Designing a minibinder against a cyanobacterial NYN domain protein

A phenylalanine flanked by two arginines sat on a loop at the edge of the binding site, offering an aromatic ring between positive charges. It belonged to the target, an NYN domain-containing protein from Cyanophyceae, and the design facing it was a 93-residue minibinder. All structures and binding changes described here were computed, and none was checked by measurement.

Target sequence: MSFNKHFSSGIEPIKYLFIDGGSLDSVLATFSKELFGDRELEINYYHLAKGYQKVFYYDCLPVKKEGENELAYKSRIKPKIELFNHLKSLDRFHVYEGTARFRDKNKGQEQKQVDIMIAVDMLTHSFRRNMQEATLLTGDLDFKPLIDALVQDGMHVELWYPKGKANYELVDAADSRKPLTIGTVQHWFTKSFQSKMNLPDTSQVQNVTLGMEWSEIVKIEKKTYSAFFYENKGLYAAVVPNKDGGNYLHRHDDLNQLKFYVEHLYGLDIYRPNDF

Starting binder sequence: MEIDLEGLDVEPFERVAEALKDPGKWTYEVLDVFFEFLEKMDLEDVADGVKFILLKAYGDEFKELFDSAEIESVDDLRKILHEALDEVLRRRR

Computed backbone of the complex, before any changes:
Amino acid sequence: MSFNKHFSSGIEPIKYLFIDGGSLDSVLATFSKELFGDRELEINYYHLAKGYQKVFYYDCLPVKKEGENELAYKSRIKPKIELFNHLKSLDRFHVYEGTARFRDKNKGQEQKQVDIMIAVDMLTHSFRRNMQEATLLTGDLDFKPLIDALVQDGMHVELWYPKGKANYELVDAADSRKPLTIGTVQHWFTKSFQSKMNLPDTSQVQNVTLGMEWSEIVKIEKKTYSAFFYENKGLYAAVVPNKDGGNYLHRHDDLNQLKFYVEHLYGLDIYRPNDF
Amino acid sequence: MEIDLEGLDVEPFERVAEALKDPGKWTYEVLDVFFEFLEKMDLEDVADGVKFILLKAYGDEFKELFDSAEIESVDDLRKILHEALDEVLRRRR
């Protein structure tokens, strides 16, 4: 059976990718802050788009803050405008720029225009049979009705969601799912950024033999893992026991980054009511 | 149907109107999902949006349907669009 895994007609399915820009921004900002010292991540969007015939990116500009002068506002939104222009220049990319509000009211309501556009576009493409498979990148539970409708009508829906931050009802609604992890996202980085990034290393060892110069500084016990953190003169190591025997060993030169990395790799992916 | 578009961002409603110009049975699901996202919006804004949809897709054809409706919730507005779609699909056989 292994040599015959390709019984299909040899025609790859037409796949569309729909990106909730706010969810993607949040994932990238989290990694920038927690793993890369607030460095701006350099993304090759063709790596993200691999295997998709069309990519639809949905986002909006930040709203002007109360009392913010026009020059400060324009400076603050410039990176987003540059991103939109860059994405518009890419083959297969289609960018929707939403407005911040339907109307400018003082009720504190969240802008929903981006979510609505995603929903209408995905349903329209699905029912007009423009795509055979759909991938939605979002962590927002508000998309569950959309996924339910698409799946019930026979569309294969894959969800890309932020690990540890998506509601289980959203994730369970899809036909397939991919948690967005540093493992996934690092493959999107430019070659230049990959050559400069400093992530914790990983090794598997049967028994930990760090030596006497290493001092235990933190012990973490969680439902899904235990971790023991050690220091030696500004270098750090994390030991994570493997359920099947042996240990994962991670070494790094920044303790807070190492702590985040361990929680990210071994922490709970999706919180379910029965886990409590 | 009188409509006040000042301050209303019509683009999401225009997208729905385009779907209603070439509809099918699938269009009911588009409407139902669309209204799930509108539940948190101000009723007056949704009402103006629905007026815009009807005008853009069908002109004044459904003015009486809208004007005669008792509108107390977003769901009432959804039903108006369902009724309009019912009529349009009957005409197409």
């Amino acid at each position: 059976m292994s040599f015959n895994k390709h019984f299909s007609s040899g025609i790859e399915p037409i796949k569309y990718l729909f990106i909730d820009g706010g969810s993607l921004d949040s994932v990238l900002a989290t990694f920038s802050k927690e793993l890369f010292g607030d460095r701006e991540l350099e993304i090759n969007y063709y790596h993200l788009a691999k295997g998709y015939q069309k990519v639809f990116y949905y986002d909006c500009l930040p709203v002007k803050k109360e009392g913010e002068n026009e020059l400060a506002y324009k400076s603050r939104i410039k990176p987003k405008i540059e991103l939109f222009n860059h994405l518009k220049s890419l083959d297969r990319f289609h960018v929707y720029e939403g407005t911040a509000r339907f109307r400018d009211k003082n009720k504190g309501q969240e802008q929903k225009q981006v979510d609505i556009m995603i929903a209408v576009d995905m349903l329209t493409h699905s029912f007009r049979r423009n795509m055979q498979e759909a991938t939605l990148l979002t962590g927002d539970l508000d998309f569950k009705p959309l996924i339910d409708a698409l799946v019930q009508d026979g569309m294969h829906v894959e969800l890309w969601y932020p690990k540890g931050k998506a509601n289980y009802e959203l994730v369970d609604a899809a036909d397939s799912r991919k948690p967005l992890t540093i493992g996934t996202v690092q493959h999107w980085f430019t070659k230049s950024f990959q050559s400069k990034m400093n992530l914790p290393d990983t090794s598997q060892v049967q028994n930990v033999t760090l030596g006497m110069e290493w001092s235990e500084i933190v012990k973490i016990e969680k439902k899904t893992y235990s971790a023991f953190f050690y220091e030696n003169k500004g270098l750090y190591a994390a030991v994570v026991p493997n359920k099947d025997g042996g240990n994962y060993l991670h070494r790094h030169d920044d303790l807070n980054q190492l702590k985040f990395y361990v929680e990210h790799l071994y922490g709970l992916d999706i919180y379910r009511p029965n886990d409590f | 149907m009188e409509i006040d578009l000042e301050g209303l961002d019509v683009e999401p409603f225009e997208r729905v109107a385009e779907a209603l110009k070439d509809p099918g049975k699938w269009t009911y699901e588009v409407l139902d999902v669309f209204f799930e996202f509108l539940e948190k919006m101000d009723l007056e804004d949704v009402a103006d949006g629905v007026k815009f949809i009807l005008l853009k897709a069908y002109g004044d054809e459904f003015k009486e349907l809208f004007d005669s409706a008792e509108i107390e919730s977003v769901d009432d507005l959804r039903k108006i669009l369902h009724e309009a779609l019912d009529e349009v699909l009957r005409r197409r056989r």

In the starting model, the binder's first two helices lay against a largely hydrophobic target surface that included Ile116, Met117, Leu123 and Phe127. Its loops and third helix met the target loop carrying that distinctive phenylalanine, Phe102. A script chose one replacement per round and applied it to the best design so far, the baseline.

Round 1. The variant with glutamate 18 changed to alanine had higher predicted affinity than the starting design. In the binder's first helix, both side chains only grazed the target's Arg128, while the binder's Asp9 lost a hydrogen bond to the target's Gln113. These contacts did not explain the gain. Ala18 joined the baseline.

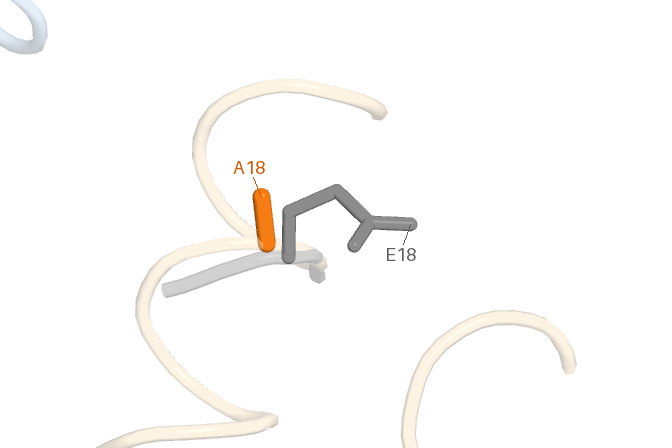
Glutamate 18 to alanine, with the old side chain gray and the new one orange; target residues are blue in close-ups, though none is near enough to appear here. Dashes in these pictures mark polar contacts in a single prediction; a bond that most other predictions lack is treated as absent in the text.

Round 2. With phenylalanine 34 changed to tyrosine, the binder was predicted to bind less well than the baseline. Either ring, projecting from the second helix, rested on the target's Ile116, and a backbone hydrogen bond between the binder's Gly7 and the target's Arg103 disappeared. Tyrosine's hydroxyl may have been poorly suited to such nonpolar surroundings. Phe34 stayed.

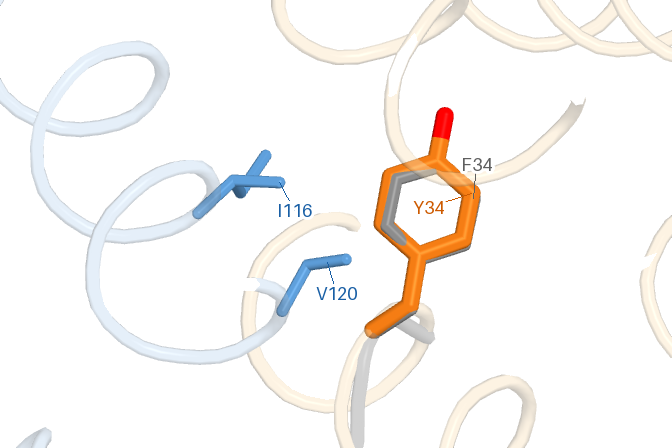
Phenylalanine 34 to tyrosine, with the target's Ile116 and Val120.

Round 3. Changing leucine 8 to phenylalanine appeared about neutral for computed binding. From its binder loop, leucine had only brushed the target's Arg101 and Arg103, whereas the ring settled against Phe102 and Arg103. However, the binder's Gly7 lost its backbone hydrogen bond, and its Trp26 came away from the target's Arg128. Gains and losses may have cancelled, and Leu8 was kept.

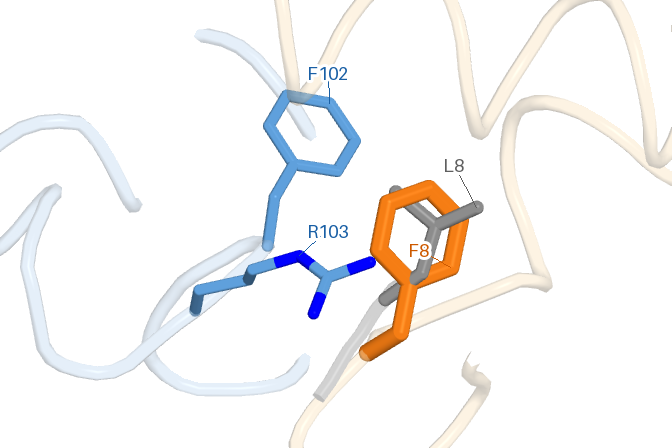
Leucine 8 to phenylalanine, with the target's Phe102 and Arg103.

Round 4. With glutamate 11 changed to glutamine, the binder formed a stronger modelled interaction than the baseline did. This first-helix position stayed against the target's Met117 and gained a hydrogen bond to the backbone of its Glu97. Glutamine's amide can donate a hydrogen bond, which a charged glutamate cannot, and that probably accounted for the gain despite the loss of the binder's Gly7 backbone bond. Gln11 was carried forward.

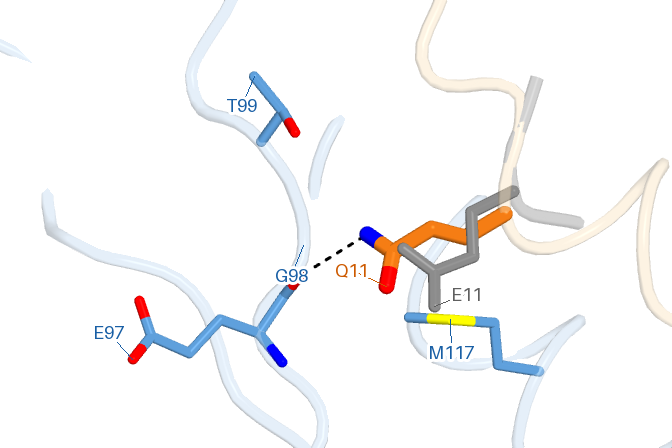
Glutamate 11 to glutamine, with the target's Glu97, Gly98, Thr99 and Met117.

Round 5. Predicted binding after changing aspartate 9 to asparagine was weaker. In the binder's loop, aspartate had leaned on the target's Thr99 and hydrogen-bonded to its backbone. Asparagine instead bonded to the side chains of the target's Thr99 and Gln113 and touched Phe102, while the binder's Pro12 lost contact with Gln113. The backbone bond may have been worth more than the new contacts, so Asp9 remained.

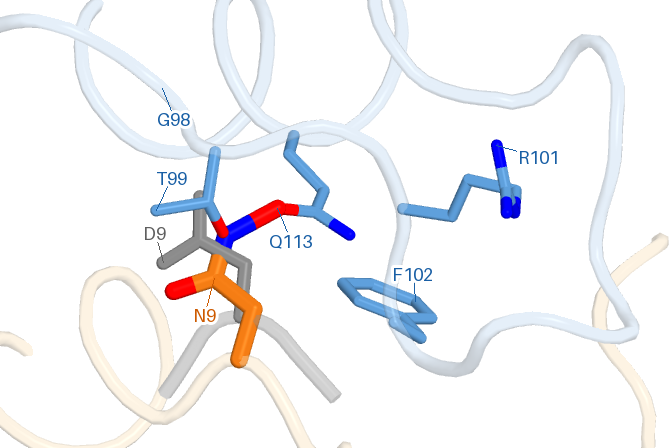
Aspartate 9 to asparagine, with target residues including Thr99, Phe102 and Gln113.

Round 6. The aspartate 45 to proline variant had lower computed affinity than the baseline. From the third helix, aspartate had made a salt bridge with the target's Arg103 and a hydrogen bond to its Asn106. Proline traded these for contact with the target's Phe102, although the binder's Asp4 picked up a salt bridge to Arg103. The lost polar contacts, or proline's tendency to disrupt helices, could explain the decline. Asp45 was retained.

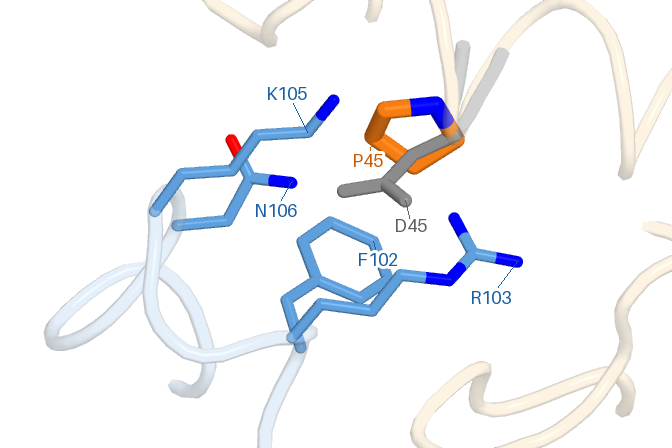
Aspartate 45 to proline, with the target's Phe102, Arg103, Lys105 and Asn106.

Round 7. Carrying the aspartate 42 to serine replacement, the binder was impaired in predicted binding. Aspartate, in the loop before the third helix, had rested against the target's Lys105, while serine found no lasting partner. A negative charge beside that lysine was probably useful, and the baseline kept it.

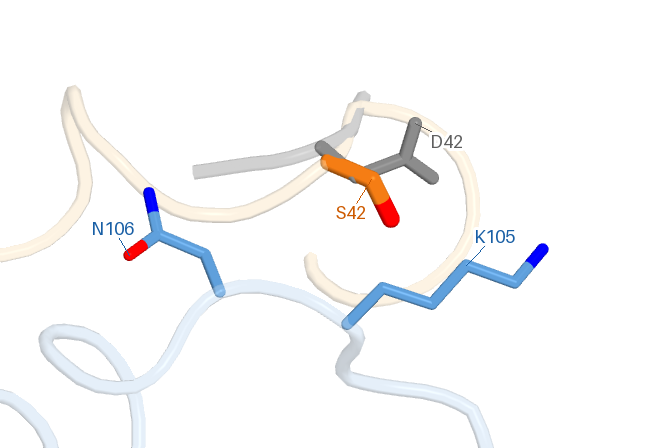
Aspartate 42 to serine, with the target's Lys105 and Asn106.

Round 8. In the predictions, changing glutamate 44 to tryptophan appeared to compromise binding. Neither residue at this third-helix position made steady contact with the target. Elsewhere, the binder's Met41 met the target's Gln113, and the binder's Glu29 left the target's Ala149. These shifts offered no clear explanation, and the replacement was dropped.

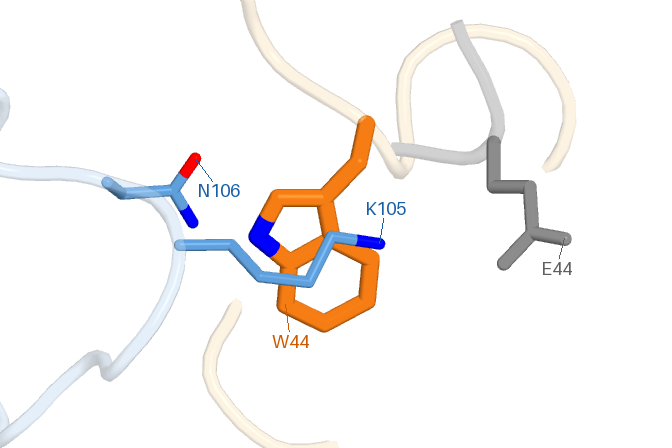
Glutamate 44 to tryptophan, with the old binder overlaid on the new pose and the target's Lys105 and Asn106 shown.

Round 9. With leucine 5 changed to lysine, the modelled interaction was weaker than the baseline's. Leucine, in the binder's opening loop, had lightly touched the target's Arg103, and lysine made no consistent contact. Repulsion between the positive charges was a possible cause, though so faint a contact gave little evidence. Leu5 stayed.

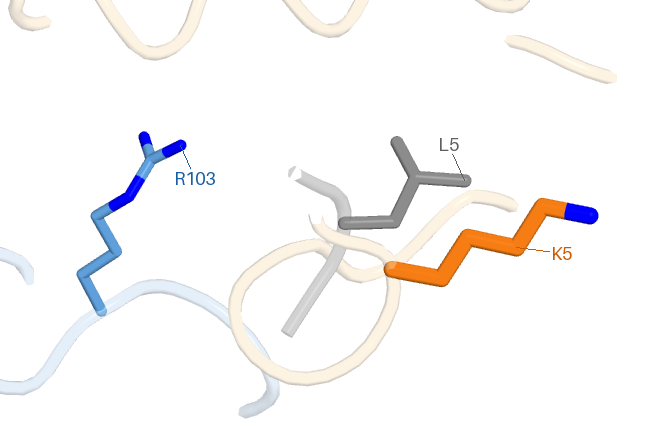
Leucine 5 to lysine, with the target's Arg103.

Round 10. Computed binding after changing valine 33 to methionine was about the same. Both residues reached from the second helix to the target's Leu123 and Leu146, and methionine also reached Pro145. Meanwhile, the binder's Glu29 and Glu36 lost their contacts with the target's Ala149 and Pro145, respectively. The longer side chain seemed merely to redistribute the packing, and Val33 was kept.

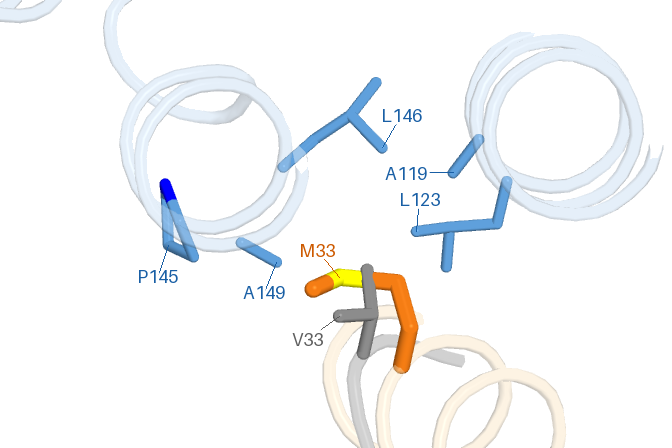
Valine 33 to methionine, with target residues including Leu123, Pro145 and Leu146.

Round 11. The glutamine 11 to methionine variant had far lower predicted affinity than the baseline. Methionine lay against the target's Tyr96 and Met117 but gave up the hydrogen bond to the Glu97 backbone. Along the same binder helix, Pro12 and Arg15 lost packing against the target's Gln113 and Asp121, respectively. Since glutamine had outperformed both glutamate and methionine, its hydrogen-bond donor looked like the important feature. Gln11 remained.

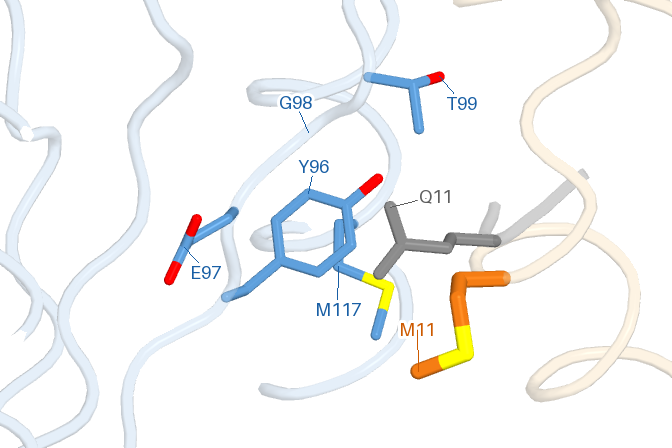
Glutamine 11 to methionine, with target residues including Tyr96, Glu97 and Met117.

Round 12. With aspartate 42 changed to isoleucine, the binder was expected to bind less well than the baseline. This loop position lost its contact with the target's Lys105 and only skimmed Arg103. A small polar residue and a hydrophobic one had now both fallen short, again suggesting that charge mattered. Asp42 stayed.

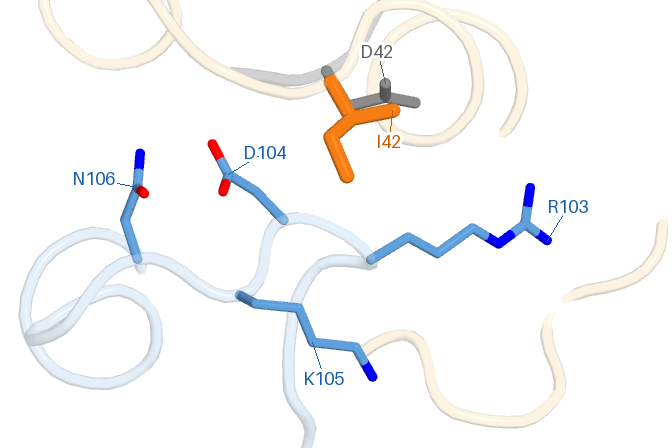
Aspartate 42 to isoleucine, with the target's Arg103, Asp104, Lys105 and Asn106.

Round 13. Changing alanine 19 to leucine appeared to boost predicted binding. In the first helix, alanine had scarcely reached the target's Arg128, whereas leucine sat against its Thr124. In the binder's second helix, Phe37 gained contact with the target's Leu146, and Lys40 formed a salt bridge with the target's Asp142. Leucine may have filled a gap and helped both helices settle. Leu19 joined the baseline.

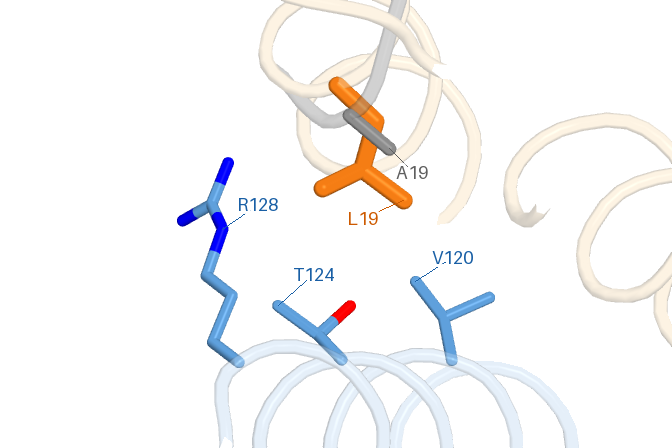
Alanine 19 to leucine, with the target's Val120, Thr124 and Arg128.

Round 14. With phenylalanine 37 changed to isoleucine, the binder formed a weaker computed interaction than the baseline did. From the second helix, the ring had nestled among the target's Asp115, Ile116, Ala119, Asp142, Phe143 and Leu146. Isoleucine kept only Asp115 and Ile116, and the binder's Lys40 lost its salt bridge. The smaller side chain apparently left the pocket underfilled, and new contacts from the binder's Leu19 and Met41 did not compensate. Phe37 was retained.

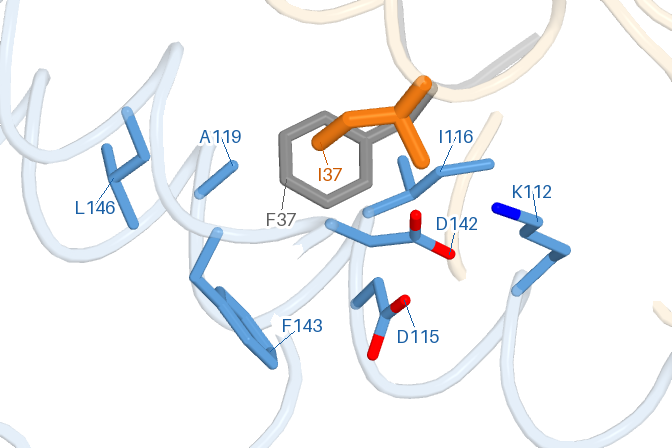
Phenylalanine 37 to isoleucine, with target residues including Asp115, Ile116, Ala119, Asp142, Phe143 and Leu146.

The best design overall came from round 13 and combined glutamate 18 to alanine, glutamate 11 to glutamine and alanine 19 to leucine. It was predicted to bind far better than the starting design, with a confidently modelled interface.

Final binder sequence: MEIDLEGLDVQPFERVAALLKDPGKWTYEVLDVFFEFLEKMDLEDVADGVKFILLKAYGDEFKELFDSAEIESVDDLRKILHEALDEVLRRRR

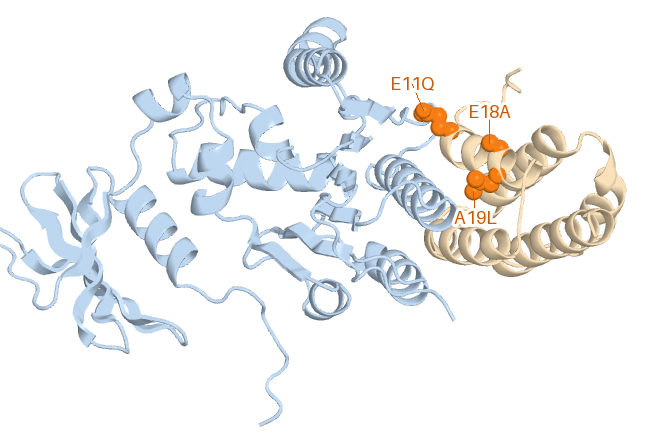
The whole final complex, with the target pale blue, the binder pale orange and the side chains that differ from the start as orange spheres.

The predictions favored a hydrophobic core with specific polar contacts around it. On the binder's second helix, that meant an aromatic ring at position 37 for the pocket by the target's Phe143, phenylalanine over tyrosine at 34, and either valine or methionine at 33. On the first helix, they favored glutamine at 11 to bond with the target's Glu97 backbone, leucine at 19 to reach its Thr124 and, for unclear reasons, alanine at 18. The binder's Pro12, Arg15, Trp26 and Val30 also lined the interface but were never varied.

Facing the target's loop, the predictions preferred aspartate at binder positions 9, 42 and 45 to every alternative tried, although only Asp9 kept steady contact in the final model. They argued against lysine at 5, tryptophan at 44, a smaller branched side chain at 37 and, most strongly, trading the hydrogen bond at 11 for hydrophobic contact.